The target is a DUF1902 domain-containing protein from Sphingomonadales. Its site combines a largely nonpolar helical face, an exposed strand edge and the loop between them.

Target sequence: MKPEPILSVQVAVEWDDEAGVWVATSDDVPGLTAEHADFRALQGIVLELIPVLLVENDMLPDLHGQQQLPVHIAASALAKGKALVAA

Starting nanobody: QVQLVESGGGSAQPGGSLRLSCAVSGSNEIIQFVGWFRQAPGKQRELVARILNIGDRPNYADSVKGRFTISRDNGWNTVYLQSNSLKPEDSAVYYCNVLGVGPGSFLLSWYWGQGTQVTVSS

Backbone model:
């Protein structure tokens, strides 16, 4: 059974406070996982890995015409802190 | 704005050779992938050979291993497919394919040439 055609790639990036890195994953691209302390560096790594994995997973686009594949990268971080309260 | 121009197709006898070329111009994108695909009448497209930017190691379809060699120049300005020991089954339109990503862009773009015909007499 063939997978559904993809129209875009959604990449979720979460900060791992214990490891001190951003962690990227995607449900749209089997096997995509990457991490880096610098968010901009992680974006570059993800953009390089996606085409590799698409080729390896036989998810190549149609041969006719040009095709573009938007990549949406969304980052979140959980930060817990205490506010200083004046008396 | 990326332009791909294939050349080197034509007619060959069985056991002969052809060298296909793909000139890549007009790109200010970072090239991630170059490849050769082919499509024979009534058949689906198939990947023939590829080079990924990461690893820079060629990969080939089983049907052409040992007979075809993909290569590129240092600047990715030209990609070649040396096609030796040609068979009638190799007859197809051969397409060059390039995948790029623009600087600071989150858009992966696939570019295809118009194709070059390879005909191996039966």
């Amino acid at each position: 059974m063939k997978p559904e055609p993809i129209l875009s790639v959604q990449v979720a990036v979460e900060w791992d406070d214990e490891a001190g890195v951003w962690v990227a994953t995607s449900d749209d691209v089997p096997g995509l996982t990457a991490e880096h302390a610098d968010f901009r560096a992680l974006q570059g790594i993800v953009l390089e890995l996606i085409p590799v994995l698409l080729v390896e997973n036989d998810m190549l686009p149609d041969l006719h015409g040009q095709q573009q594949l938007p990549v949406h990268i969304a980052a979140s971080a959980l930060a817990k802190g205490k506010a200083l309260v004046a008396a | 704005q990326v332009q791909l121009v294939e050349s080197g197709g034509g007619s060959a006898q069985p056991g002969g050779s052809l060298r296909l070329s793909c000139a890549v111009s007009g790109s200010n994108e970072i090239i991630q992938f170059v490849g050769w695909f082919r499509q024979a009448p009534g058949k689906q497209r198939e990947l023939v050979a590829r080079i990924l930017n990461i690893g820079d190691r060629p990969n080939y379809a089983d049907s052409v291993k040992g007979r075809f060699t993909i290569s590129r120049d240092n600047g990715w300005n030209t990609v070649y497919l040396q096609s030796n020991s040609l068979k009638p089954e190799d007859s197809a339109v051969y397409y060059c394919n390039v995948l790029g990503v623009g600087p600071g862009s989150f858009l992966l773009s696939w570019y295809w040439g118009q194709g070059t015909q390879v005909t191996v007499s039966s």

Structures and binding outcomes are all computed, not measured. Numbering is sequential along each chain, not antibody-specific. Changed residues belong to the binder, and the residues they touch belong to the target.

The first variant changes Arg50 to Lys in CDR2, and Ser105 to Val and Leu107 to Asn in CDR3. The original residues respectively touch Val55, graze Leu47, and cover Gln68 and Pro70. The predicted grip is looser than before. No reliable pose emerges, perhaps because polar Asn suits the proline ring poorly.

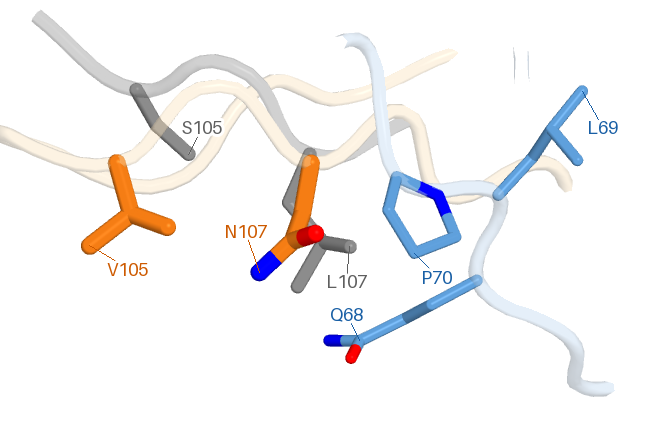
Leu107 to Asn and Ser105 to Val near target Gln68 and Pro70, with old side chains gray, new ones orange and target residues blue. Each close-up shows one of several predicted models, with close polar atoms joined by dashes; the description keeps to bonds found in a majority of the models.

The next variant changes Leu108 to Ser and Tyr111 to Asn in CDR3. Leu108 contacts Ile50, Pro51, Leu69 and Val71, while Tyr111 has no consistent partner. Relative to the starting design, the variant is predicted to bind worse. Its placement is uncertain; small, polar Ser likely leaves that hydrophobic pocket unfilled.

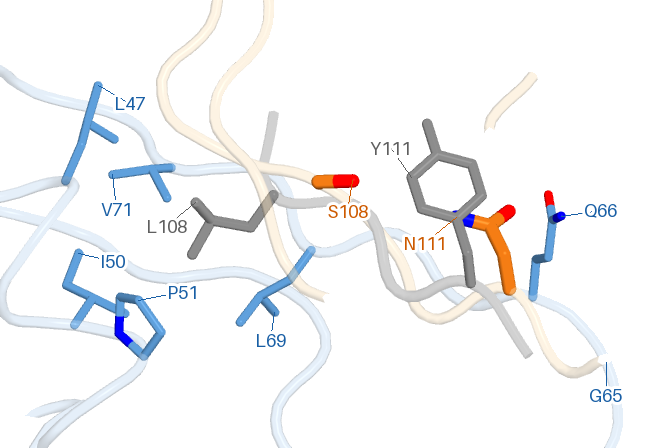
Leu108 to Ser and Tyr111 to Asn, overlaid on the earlier pose near target Ile50, Leu69 and Val71.

Arg50 to Ile, beside Val55, is paired with Leu108 to Ala in the same pocket. With both present, the hold is expected to loosen. No dependable pose results. Ala is nonpolar but short, suggesting that the pocket needs bulk too.

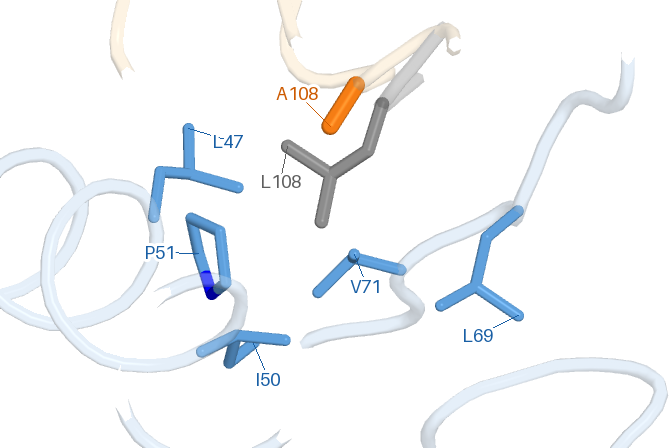
Leu108 to Ala, overlaid on the earlier pose near target Ile50, Pro51 and Val71.

Gln32 to Ile in CDR1 joins Arg50 to Asn and Leu52 to Asn in CDR2, replacing residues that touch Pro51, Val55 and Val52, respectively. Predicted affinity turns out lower. The binding geometry is unresolved, possibly because short amides cover the helix's valines poorly.

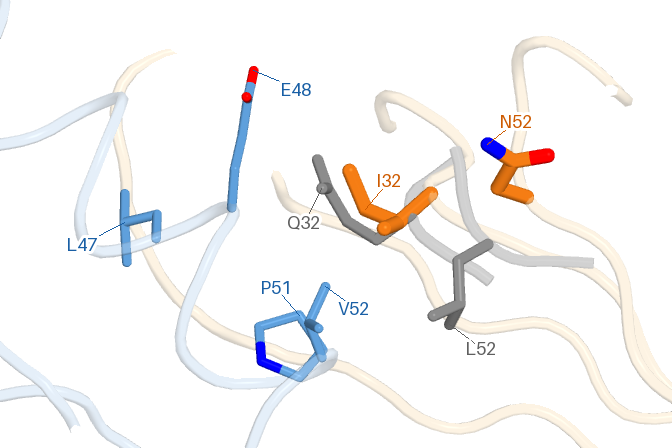
Gln32 to Ile and Leu52 to Asn, overlaid on the earlier pose near target Pro51 and Val52.

Leu107 to Glu comes with Trp110 to Arg in CDR3. Leu107 lies on Gln68 and Pro70, and Trp110 on Leu60, Pro61 and Gln67. The modelled grip is looser. No convincing complex forms, plausibly because burying charges against these uncharged surfaces is costly.

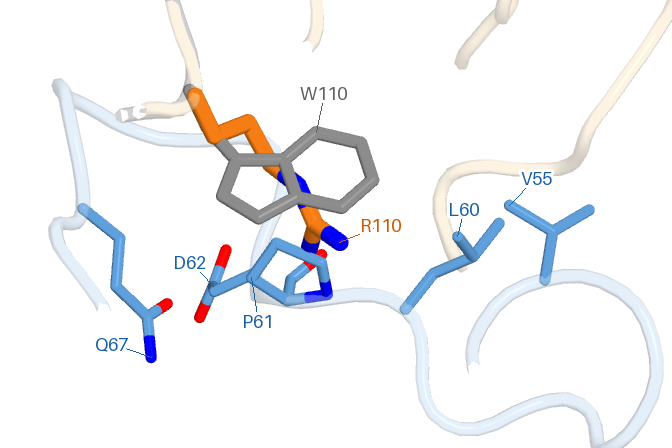
Trp110 to Arg, overlaid on the earlier pose near target Leu60, Pro61 and Gln67.

Another variant changes Arg50 to Ile, Ile54 to Gln in CDR2, and Trp110 to Phe, at the contacts with Val55, Glu48 and the Leu60 loop. It is predicted to bind far better and becomes the best design so far. Ile50 and Gln54 keep their predecessors' partners, while Phe110 meets Leu63, Gln67 and Gln68 and retains the backbone hydrogen bond to Gln67. The smaller ring may seat more easily, although no change is isolated.

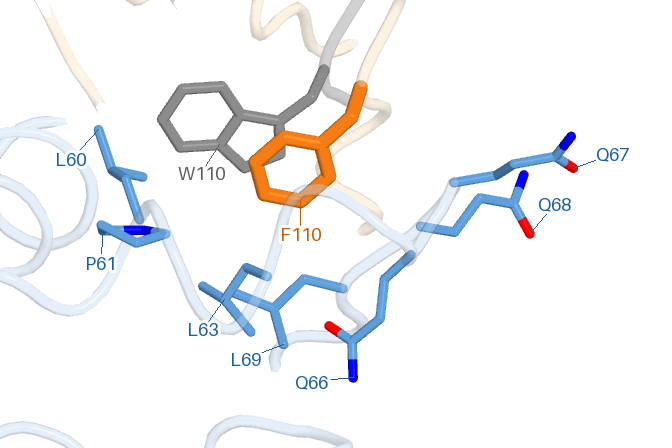
Trp110 to Phe near target Leu63, Gln67 and Gln68.

On this design, Leu52 to Ile is combined with Leu99 to Tyr and Phe106 to Val in CDR3. Leu52 touches Pro51, Val52 and Val55; Leu99 touches Pro51; and Phe106 spans Gln43, Leu47, Val71 and Ile73. The hold is expected to loosen greatly. There is no trustworthy pose, perhaps because branched Ile or bulky Tyr fits badly around Pro51.

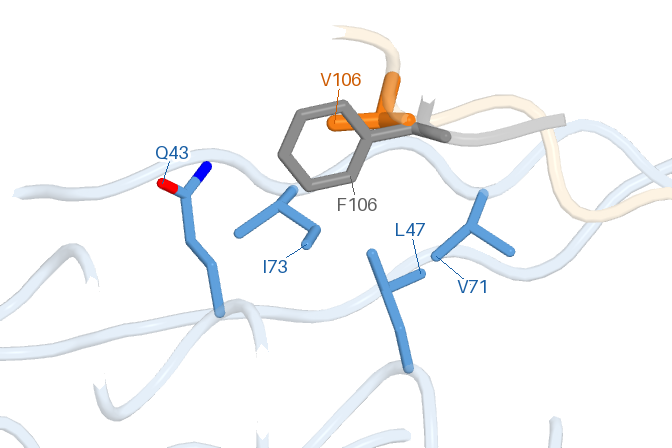
Phe106 to Val near target Gln43, Leu47, Val71 and Ile73.

Phe33 to Ile in CDR1 accompanies Gln54 to Trp and Leu108 to Phe. The outgoing residues touch Leu60, Glu48, and Leu69 with Val71, respectively. Predicted affinity turns out higher, and all three changes are kept. Phe108 additionally reaches Leu47, Ile50 and Pro51, Ile33 adds Pro51 and Val55, and Trp54 has no stable contact. Fuller hydrophobic packing is a likely reason.

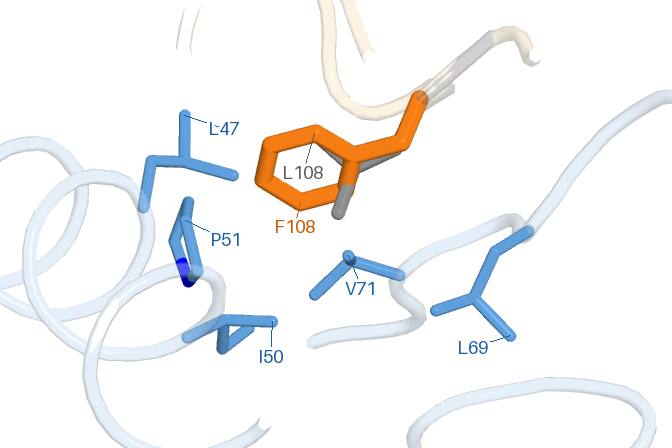
Leu108 to Phe among target Leu47, Ile50, Pro51, Leu69 and Val71.

Next come Asn59 to Ser in CDR2, with Leu99 to Ile and Ser109 to Ala in CDR3. The old residues only brush the target: Asn59 at Val55 and Asp58, Leu99 at Leu54, and Ser109 at Gln67 and Gln68. The predicted grip is looser. Ile99 reaches Pro51, but the binder shifts, and its Gln32 and Ile33 lose contacts, which may outweigh the gain.

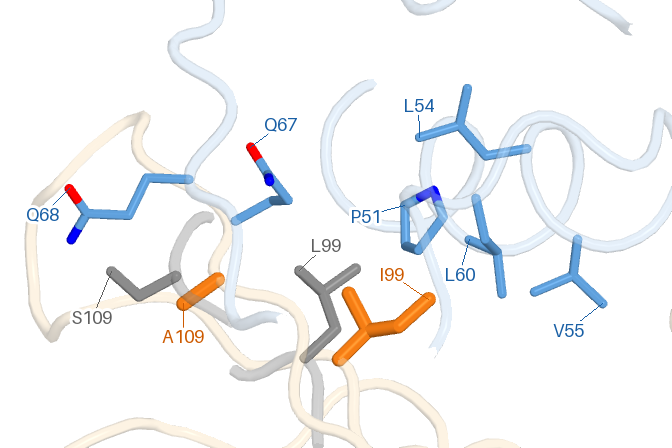
Leu99 to Ile and Ser109 to Ala near target Pro51, Leu54, Gln67 and Gln68.

Ile50, now against Leu60, reverts to Arg, and Leu107, on Gln68 and Pro70, changes to Ile. Relative to the best design so far, this variant is predicted to bind better, and both changes carry forward. Arg50 returns to Val55 and Ile107 keeps the same partners, while binder Trp54 gains Glu48 and binder Leu99 regains Pro51. Ile's branched side chain favors strand geometry and may steady CDR3, though Arg50 could equally contribute.

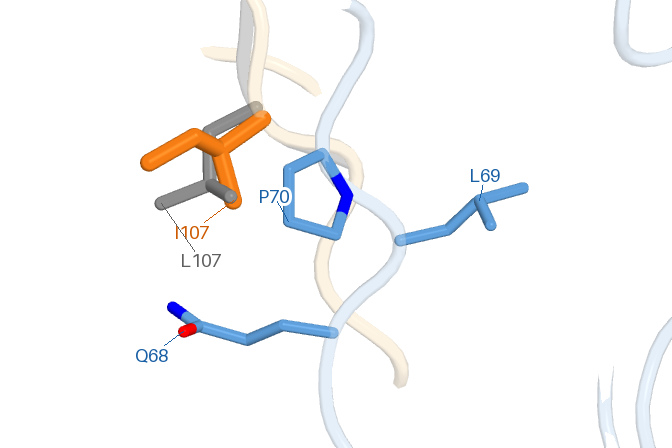
Leu107 to Ile beside target Gln68, Leu69 and Pro70.

Phe108 to Trp, in the pocket between helix and strand, is paired with Ser109 to Ala, at the light contact with Gln67 and Gln68. With these present, the modelled hold loosens greatly. The binder finds no clear placement, suggesting that Trp overfills the pocket, although Ala109 is not ruled out.

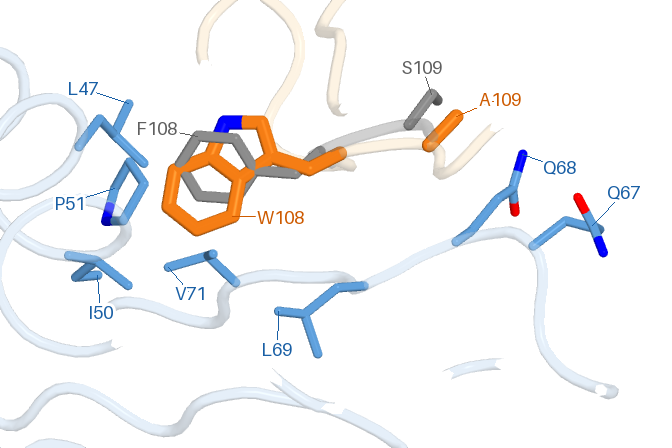
Phe108 to Trp and Ser109 to Ala near target Ile50, Gln68, Leu69 and Val71.

Phe106 to Met, Ser109 to Val and Phe110 to Ala alter the Leu47 patch, the glancing glutamine contact and the packing on Leu60 and Pro61. Predicted affinity turns out lower. Met106 misses Gln43, and Ala110 touches only Leu63 and Gln67. Their backbone hydrogen bonds persist, so lost ring packing, particularly at position 110, is a plausible cause.

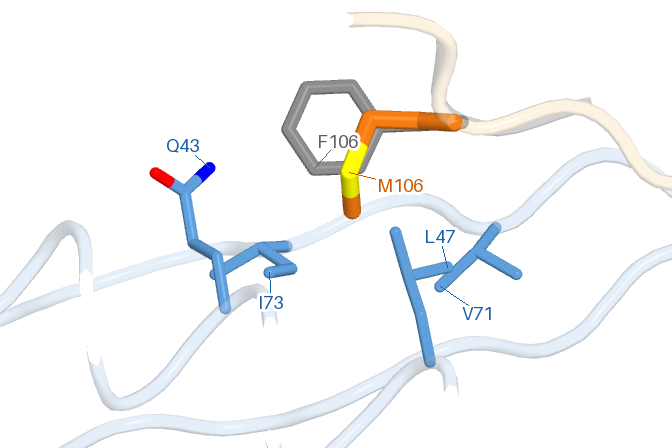
Phe106 to Met near target Gln43, Leu47, Val71 and Ile73.

Phe106 to Val and Ser109 to Ile act on the Leu47 patch and the glutamine pair. The predicted grip is about the same, and neither change is adopted. Val106 keeps only Val71, including the backbone hydrogen bond, and Ile109 still just skims the glutamines. The ring at 106 thus seems dispensable here, pointing toward positions 52 or 99 in the earlier Val106 variant.

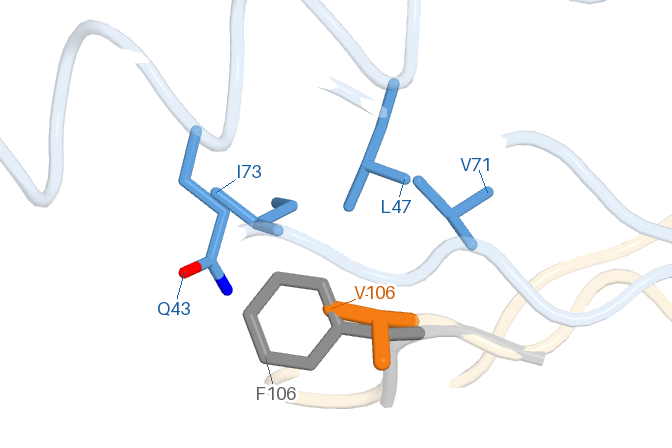
Phe106 to Val beside target Leu47, Val71 and Ile73.

Asn97 to Ile changes a CDR3 residue with no regular contact, while Ser109 to Tyr adds a ring beside Gln67 and Gln68. This variant is predicted to bind far worse. Ile97 grazes Val55 and Tyr109 rests on Gln68, but the pose moves, and binder Gln32, Ile33 and Phe37 lose partners. The added bulk may force that displacement.

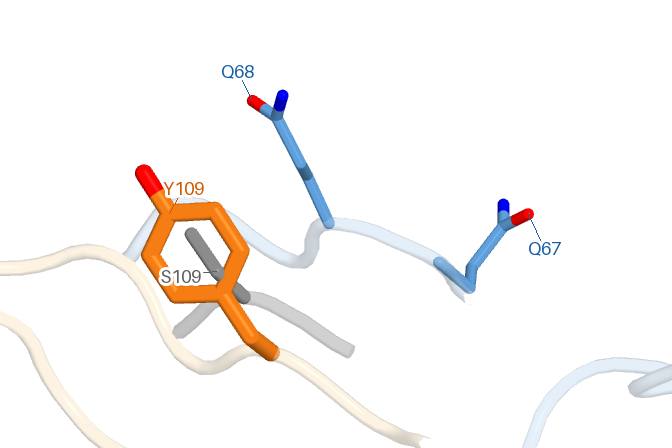
Ser109 to Tyr beside target Gln67 and Gln68.

Asn97 to Tyr, at that same non-contacting position, comes with Leu99 to Met, against Pro51. The hold is expected to loosen. Tyr97 reaches Leu60 and Met99 retains Pro51, so the contacts do not explain the decline.

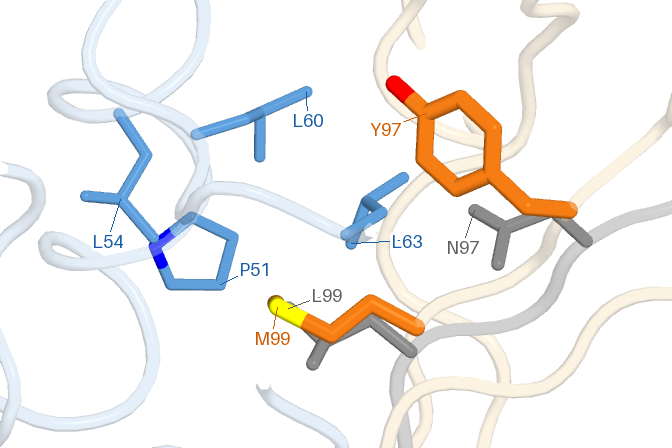
Leu99 to Met and Asn97 to Tyr near target Pro51 and Leu60.

Arg50 to Glu, Phe106 to Leu and Ser109 to Arg replace the residues beside Val55, the Leu47 patch and the glutamine pair. Predicted affinity turns out much lower, with no credible pose. Since an earlier variant tolerates Val106, the charge reversal at 50 or the long, charged Arg109 is the likelier cause.

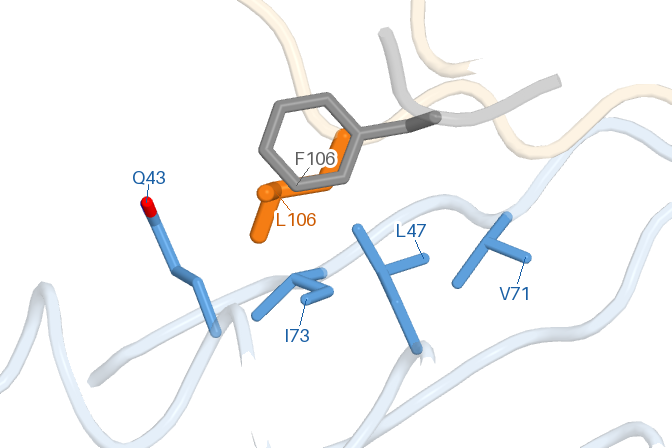
Phe106 to Leu near target Gln43, Leu47, Val71 and Ile73.

The best design overall carries Phe33 to Ile, Ile54 to Trp, Leu107 to Ile, Leu108 to Phe and Trp110 to Phe. It has a confidently modelled interface and is predicted to bind far better than the start.

Final sequence: QVQLVESGGGSAQPGGSLRLSCAVSGSNEIIQIVGWFRQAPGKQRELVARILNWGDRPNYADSVKGRFTISRDNGWNTVYLQSNSLKPEDSAVYYCNVLGVGPGSFIFSFYWGQGTQVTVSS

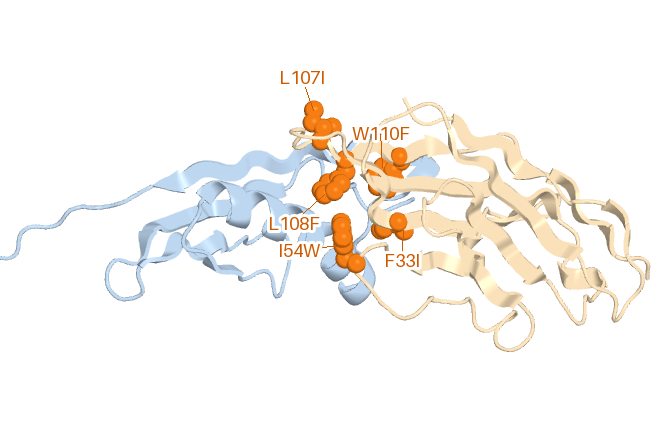
The final complex, with the target pale blue, the binder pale orange and side chains that differ from the start as orange spheres.

The predictions favor a CDR3 that pairs with the target's strand, with binder positions 106, 108 and 110 making backbone hydrogen bonds to Val71, Leu69 and Gln67. They favor Phe108 in the hydrophobic pocket, Ile107 over Pro70 and Phe110 against the loop, while 106 accepts Phe or, alongside Ile109, Val. Binder Gln32, Ile33, Arg50, Leu52, Trp54 and Leu99 cover the helix, largely through nonpolar packing. Although the changes come in groups, the predictions argue against very small residues or Trp at 108, polar residues at 107, Ala or Arg at 110, Glu at 50, Tyr or Arg at 109, and added bulk at 97.